A loop tryptophan, flanked by an asparagine and a phenylalanine, was the most distinctive residue of the site on this target, a nuclear transport factor 2 family protein from an unclassified Chamaesiphon. The binder was a helical miniprotein of 87 residues. All structures and effects described here came from computation, and none from experiment.

Target sequence, possibly a single domain: MKTTISNNVSTSSTEPLILKIDIQGIHEPIIYEYFARLNNGEFTATAELFAAQGCLNPPFDKQLQGREAIAQYLEKEAKGIKFLPEYGEILTSVGTASSLDSCDRTQYQIQGKVEINWFTVNISWSMQLNSAKEIMLIEVKLLADLEDLLSFSRI

Starting binder, the first working design: QEEEAEEADKKVDFLIQIFFFLKKIEKEDEEEEEIEEEKEELKKKLKGFSRLSLYLLAEKMEQELEENGGNPEGLASFFKEPLDANQ

Backbone model:
């Protein structure tokens, strides 16, 4: 390979971790810890990354509110899934109702795959963190077609 | 909720039907008894999946089916056999 990748797998000053997730465009350690804990089956510890009132919107279930509900859901549903986030970007100013609250949140949009035995499914994660680096909301959506995969490389 | 458990069972049945329709197209020499044994083996594997995993798989399959005009034969490349085929 001619090492013509202008962007490294991670930030230019960071060594890639062979067993760790590398999300192009995302440097927030809490996001990396979220996926790492999921992949290690540490579901209670994953839920602890959320704020006490934090929420998870799973793709096929009602919103889960609070760490205990999130931990129970992950324990029951996330086993056997390998989470493979690949790319992300930071979204600012998403137009929340309160400027005080919205100024204290950072929103990330992450795209990638999950692997279930021999299948892969394209997934999008929308994540909001507060200023204390606690997860306030994660929304999980299925990506429906080839456009979702190709849109990352379009611009 | 008990309706969600019944929906998961429907997803398993849906996946079984699609997988074995595609397998029959690919393996015209297989006897009915061998096909039934493979169906039971696949059922056991799918029953080991979490509800989330089954729903993800079923939704992906339904989306691909709709994009191929509702014809399961158009999904053959999605269920490629392990003959080193990524196509």
């Amino acid at each position: 390979m001619k090492t013509t990748i202008s962007n490294n797998v991670s930030t230019s000053s960071t060594e890639p971790l062979i067993l760790k997730i590398d999300i192009q465009g995302i440097h927030e350690p809490i996001i990396y810890e979220y996926f790492a804990r999921l992949n290690n089956g540490e579901f209670t510890a994953t839920a602890e990354l959320f704020a006490a009132q934090g929420c998870l919107n799973p793709p096929f279930d009602k919103q889960l509110q609070g760490r205990e509900a999130i931990a129970q859901y992950l324990e029951k549903e996330a086993k056997g899934i390998k989470f493979l986030p690949e790319y992300g970007e930071i979204l600012t100013s998403v137009g929340t109702a309160s400027s005080l609250d919205s100024c204290d949140r950072t929103q990330y949009q992450i795209q990638g795959k999950v692997e279930i035995n021999w299948f892969t499914v394209n997934i999008s994660w929308s994540m909001q963190l507060n200023s204390a680096k606690e997860i306030m909301l994660i929304e999980v959506k299925l990506l429906a077609d080839l456009e979702d995969l190709l849109s990352f490389s379009r611009i | 909720q008990e309706e969600e458990a019944e929906e998961a069972d429907k997803k398993v049945d849906f996946l079984i039907q699609i997988f074995f329709f595609l397998k029959k197209i690919e393996k015209e020499d297989e006897e009915e008894e061998e096909i039934e044994e493979e169906k039971e083996e696949l059922k056991k594997k799918l029953k080991g999946f979490s509800r989330l995993s089954l729903y993800l798989l079923a939704e992906k399959m339904e989306q691909e089916l709709e994009e191929n005009g509702g014809n399961p034969e158009g999904l053959a490349s999605f269920f490629k056999e392990p003959l080193d085929a990524n196509q």

## Candidate 1

The binder received Glu4Lys + Phe19Glu + Leu52Phe + Gln63Tyr. Leu52 had nestled among target Pro59, Phe60, Glu77 and Ile81, and Gln63 against target Ala144; the other two had no steady partner. With these mutations, predicted binding was greatly reduced, and no reliable pose emerged. Phenylalanine may have been a poor fit for the leucine's niche, although the other mutations could have contributed.

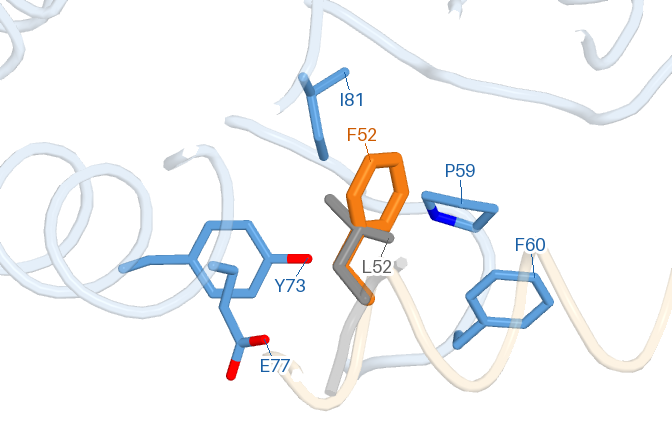
Leu52Phe near target Pro59, Phe60, Glu77 and Ile81, with the old side chain gray, the new one orange and target residues blue. These views use one predicted model apiece and draw its polar contacts as dashes; the text goes by what most predictions agree on, which may be fewer bonds.

## Candidate 2

In Leu42Ala + Phe49Tyr + Arg51Phe + Tyr55Phe, only Leu42 had lacked a steady contact. Phe49 had touched target Ile116 and Asn117, Arg51 had paired with target Asp61 and Glu77, and Tyr55 had leaned on target Phe60. Against the working design, this candidate lost heavily on predicted affinity. It could not be placed reliably, leaving the cause unresolved.

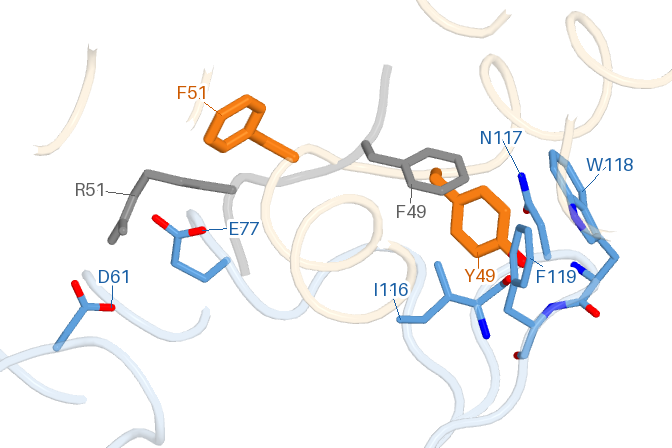
Arg51Phe and Phe49Tyr overlaid on the earlier pose, with target Asp61, Glu77, Ile116 and Asn117.

## Candidate 3

Leu56His + Glu59Asp altered two residues on the binder's third helix. Both had touched target Phe60 and Leu142, and Leu56 also reached target Ile116 and Val121. The modelled association weakened sharply, with no dependable pose. A polar imidazole probably suited this oily patch poorly, and the shorter aspartate may have fallen out of reach.

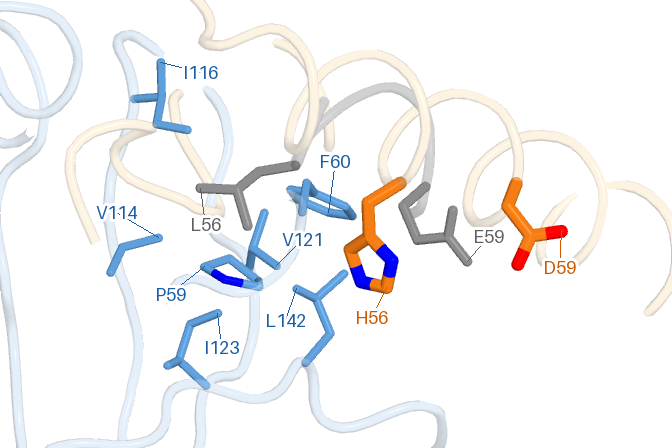
Leu56His and Glu59Asp overlaid on the earlier pose, with target Phe60, Ile116, Val121 and Leu142.

## Candidate 4

Tyr55Met + Glu64Ile + Glu67Ala replaced the tyrosine on target Phe60 and two glutamates without steady partners. Predicted binding was greatly enhanced, and this became the working design.

Met55 stayed on Phe60, Ala67 met target Leu149, and Ile64 found no partner. Elsewhere, binder Leu46 gained target Trp118, binder Lys60 gained target Phe119, and binder Gln63 hydrogen-bonded to the backbone of target Leu143. A flexible methionine and fewer charges may together have allowed closer seating.

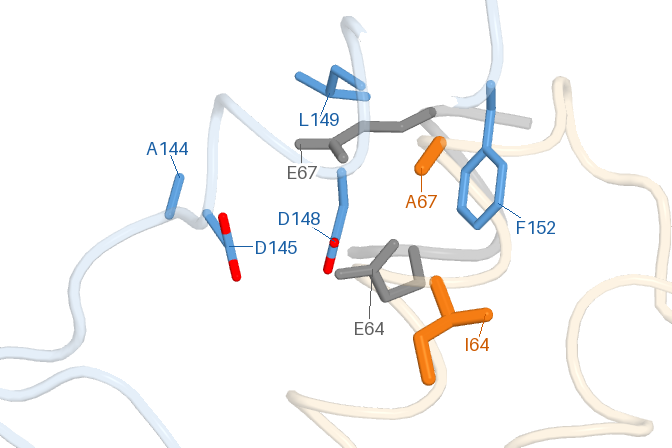
Glu67Ala and Glu64Ile with target Asp145, Asp148, Leu149 and Phe152.

## Candidate 5

Gln63Met + Gly74Pro exchanged the glutamine bonded to target Leu143 and a glycine with no steady contact. The candidate lost on predicted affinity. Met63 lay against target Leu142 and Ala144, Pro74 grazed target Phe152, and contacts around target Trp118 and Phe119 rearranged. The new packing perhaps failed to repay the lost hydrogen bond, which methionine's side chain could not supply.

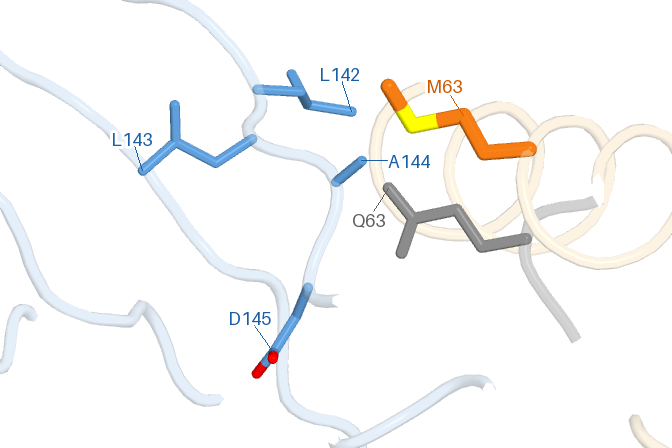
Gln63Met with target Leu142, Leu143 and Ala144.

## Candidate 6

Before Glu30Leu + Leu42Phe + Met55Phe, Glu30 had no steady partner, Leu42 brushed target Trp118, and Met55 rested on target Phe60. With the mutations in place, the association was expected to weaken. Phe55 kept Phe60 and Leu30 remained unengaged, but neither Phe42 nor binder Leu46 held Trp118. Loosening around the tryptophan may have contributed.

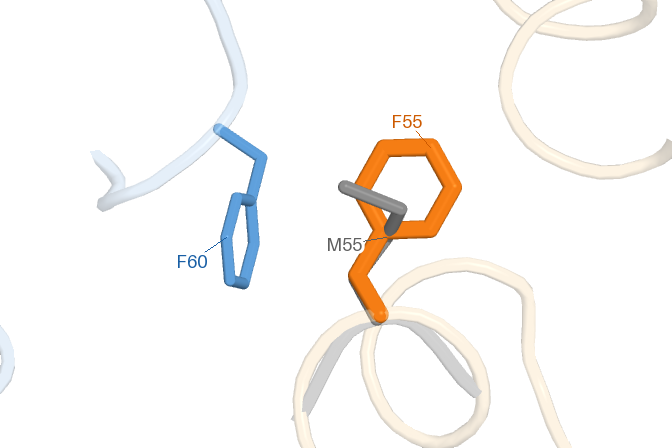
Met55Phe with target Phe60.

## Candidate 7

Of the residues changed by Glu26Val + Gly74Pro + Pro82Gly + Asn86Pro, only Pro82 had a steady contact, with target Trp118. Predicted binding was enhanced, and all four mutations were carried forward.

Gly82 merely skimmed Trp118, Pro86 skimmed target Asn117, and Val26 and Pro74 had no steady partners. Binder Lys45 gained Trp118 as binder Phe79 lost it. These exchanges did not clearly explain the gain, though the presence of Pro74 made Gln63Met the likelier liability in candidate 5.

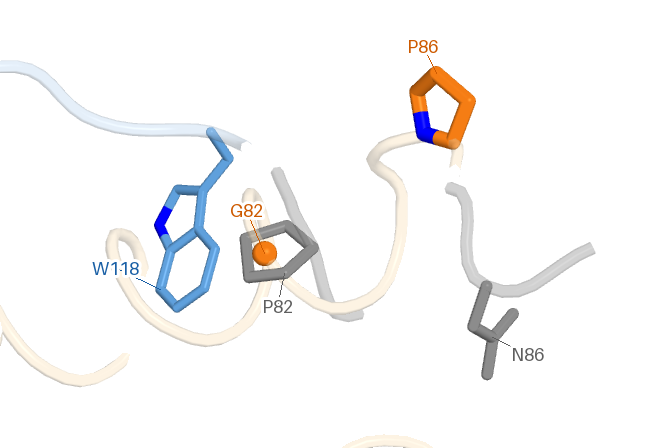
Pro82Gly and Asn86Pro with target Trp118.

## Candidate 8

Phe49Trp + Met55Ser + Leu57Val changed three packing residues. Phe49 had spanned target Ile116 through Phe119, Met55 had touched target Phe60, and Leu57 had touched target Trp118 and Phe119. The candidate fell far behind the working design in predicted affinity.

Ser55 retained Phe60, but Trp49 and Val57 both missed Trp118, and binder Leu56 lost target Leu142. The larger ring and two shorter side chains apparently matched the hydrophobic surface less well.

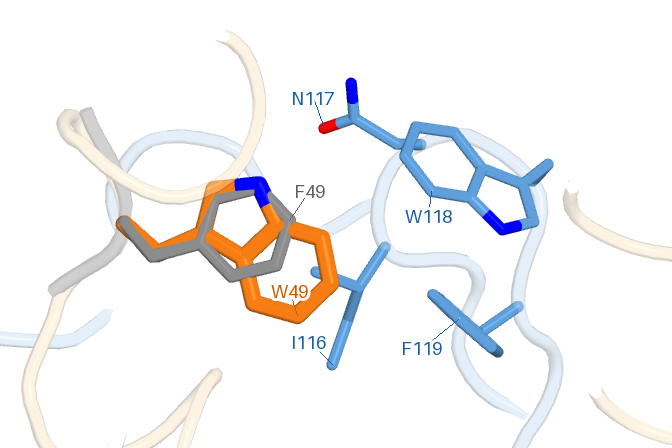
Phe49Trp with target Ile116, Asn117, Trp118 and Phe119.

## Candidate 9

Ser50Tyr + Met55Gln + Pro86Asp replaced a serine hydrogen-bonded to the backbone of target Glu77, the methionine on target Phe60, and a proline just reaching target Asn117. The modelled association weakened severely, leaving no trustworthy pose. Tyrosine was probably too long to reproduce serine's close bond, and glutamine offered Phe60 a more polar neighbor.

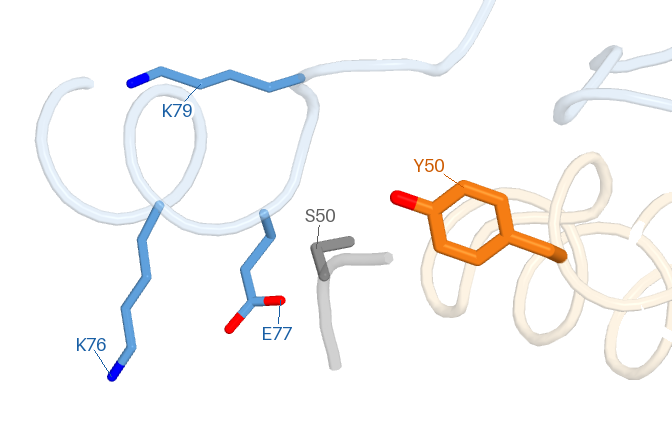
Ser50Tyr overlaid on the earlier pose, with target Lys76, Glu77 and Lys79.

## Candidate 10

Met55Phe + Gly82Ala enlarged the residue on target Phe60 and the one skimming target Trp118. Predicted binding was reduced, and the pose shifted.

Phe55 added target Leu146 and Ala82 settled on Trp118, but binder Leu56 left Phe60, while binder Lys45 and Leu57 left Trp118. Together with candidate 6, this suggested that a rigid ring at 55 fitted less well than methionine, although it was never tested alone.

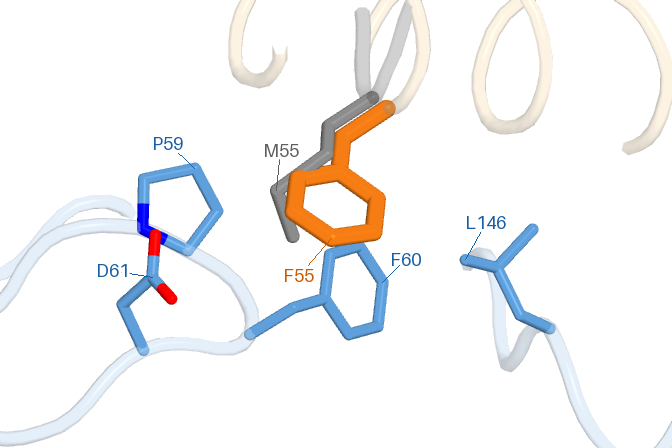
Met55Phe with target Phe60 and Leu146, the old binder overlaid on the new pose.

## Candidate 11

Lys45Tyr + Leu52Arg + Leu56Gln + Lys60His involved both leucines beside target Phe60. Lys45 had lain on target Trp118, and Lys60 had touched target Phe119 while bonding to the backbone of target Thr120. The candidate lost by a wide margin on predicted affinity and had no credible pose. Burying charged and polar groups in place of the leucines was a likely cost.

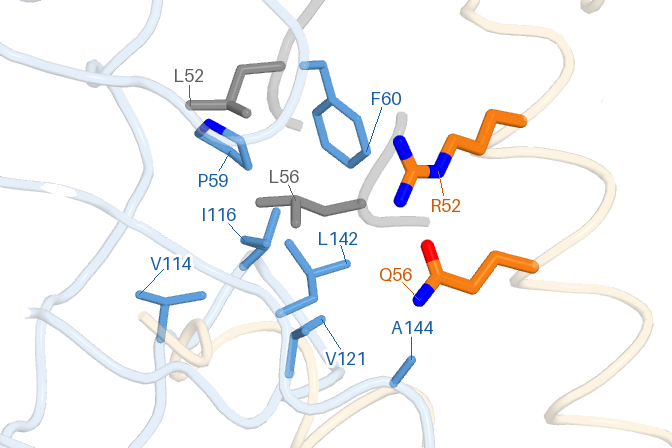
Leu56Gln and Leu52Arg overlaid on the earlier pose, with target Pro59, Phe60, Ile116 and Val121.

## Candidate 12

Glu4Leu + Lys45Gly + Ser53Lys + Gln87Met removed a salt bridge to target Lys76 and the lysine on target Trp118. Ser53 had only grazed the target near Ile116, and Gln87 at Asn117. The association was expected to weaken.

Lys53 bonded to the backbone of target Lys79 and touched target Gly80, Ile81 and Ile116. However, Leu4 only brushed the target, Gly45 and Met87 had no steady partners, and binder Phe49 lost target Phe119. The losses presumably outweighed the gains.

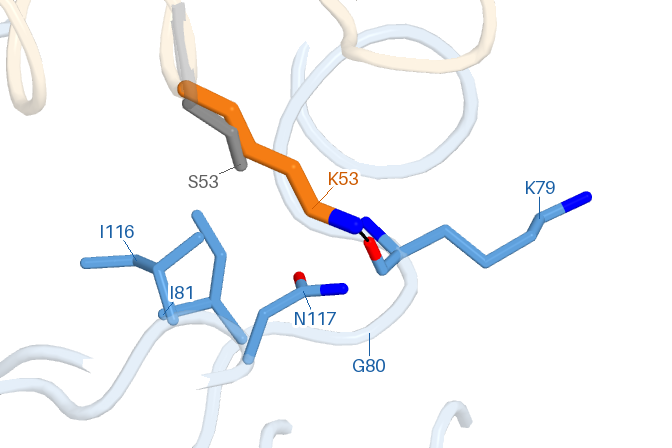
Ser53Lys with target Lys79, Gly80, Ile81 and Ile116.

## Candidate 13

Leu52Ser + Leu56Ala shortened the two leucines that covered the patch around target Phe60, Ile81 and Val121. Predicted binding was greatly reduced, and no reliable pose remained. With only these positions changed, the result pointed to a need for hydrophobic bulk at one or both.

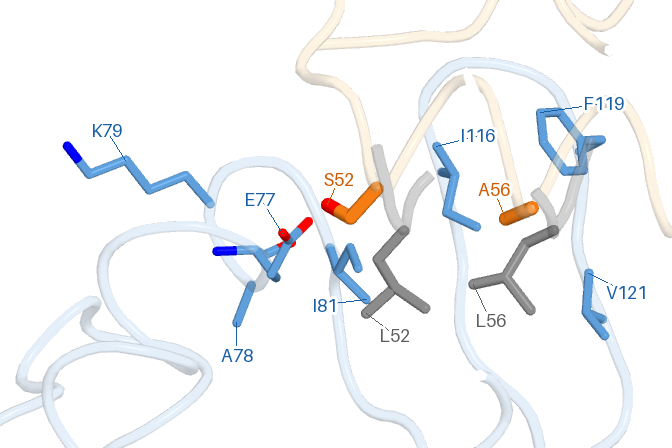
Leu56Ala and Leu52Ser overlaid on the earlier pose, with target Glu77, Ile81, Ile116 and Val121.

## Candidate 14

Phe20Lys + Arg51Leu replaced a phenylalanine without steady contacts and an arginine that paired with target Asp61 and bonded through its backbone to target Glu77. The candidate won on predicted affinity and became the working design.

Leu51 kept the backbone bond, Lys20 had no partner, and binder Ser53 settled on target Ile116, though binder Glu4 lay close to the like-charged Glu77. The salt bridge appeared dispensable, but the contacts did not reveal which mutation helped.

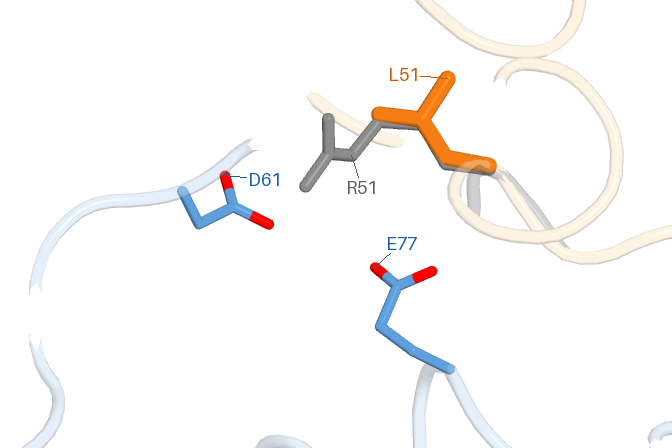
Arg51Leu with target Asp61 and Glu77.

## Candidate 15

Leu46Gln + Leu57Asp changed two leucines on target Trp118, the second also touching target Phe119. The modelled association weakened drastically, without a dependable pose. An amide and a carboxylate were probably costly to strip of water against these aromatic rings.

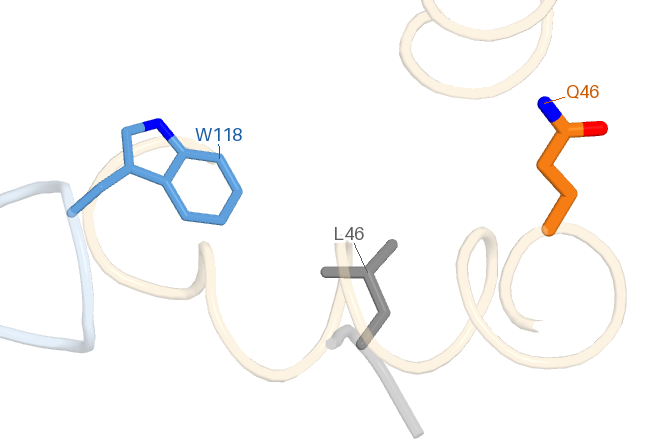
Leu46Gln overlaid on the earlier pose, with target Trp118.

## What the predictions favored

The best design was candidate 14, which carried the mutations of candidates 4 and 7 as well as its own. It had a confidently modelled interface and far better predicted binding than the start.

Final binder: QEEEAEEADKKVDFLIQIFKFLKKIVKEDEEEEEIEEEKEELKKKLKGFSLLSLMLLAEKMEQILEANGGNPEPLASFFKEGLDAPQ

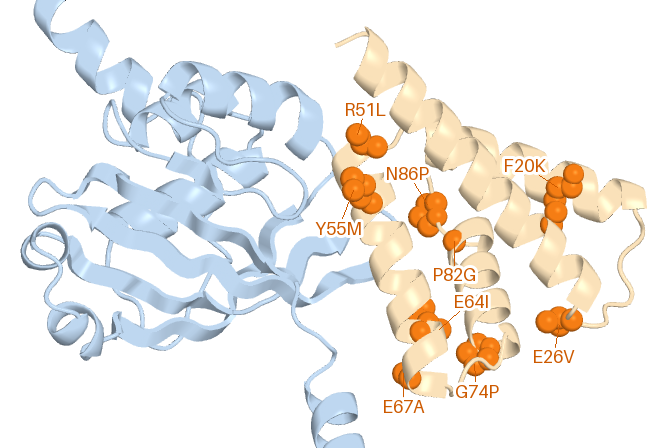
The whole final complex, with the target pale blue, the binder pale orange and side chains differing from the start as orange spheres.

Because mutations came in groups, preferences at single positions remained inferences. The predictions favored leucines at binder positions 52 and 56, on the hydrophobic patch around target Phe60, with flexible Met55 alongside. At target Trp118 and Phe119, they favored nonpolar cover from binder Leu46, Phe49, Leu57 and Phe78, bordered by the long side chains of Lys45 and Lys60.

Hydrogen bonds to the target backbone completed the interface: binder Ser50 to Glu77, Lys60 to Thr120, and Gln63 to Leu143. Binder positions 51 and 52 held target Glu77 through their own backbones, and 51 needed no positive charge.

The predictions disfavored polar or shortened replacements for the interface leucines, larger aromatics at 49, rings at 50, 52 and 55, and changes that gave up the hydrogen bond from binder Gln63.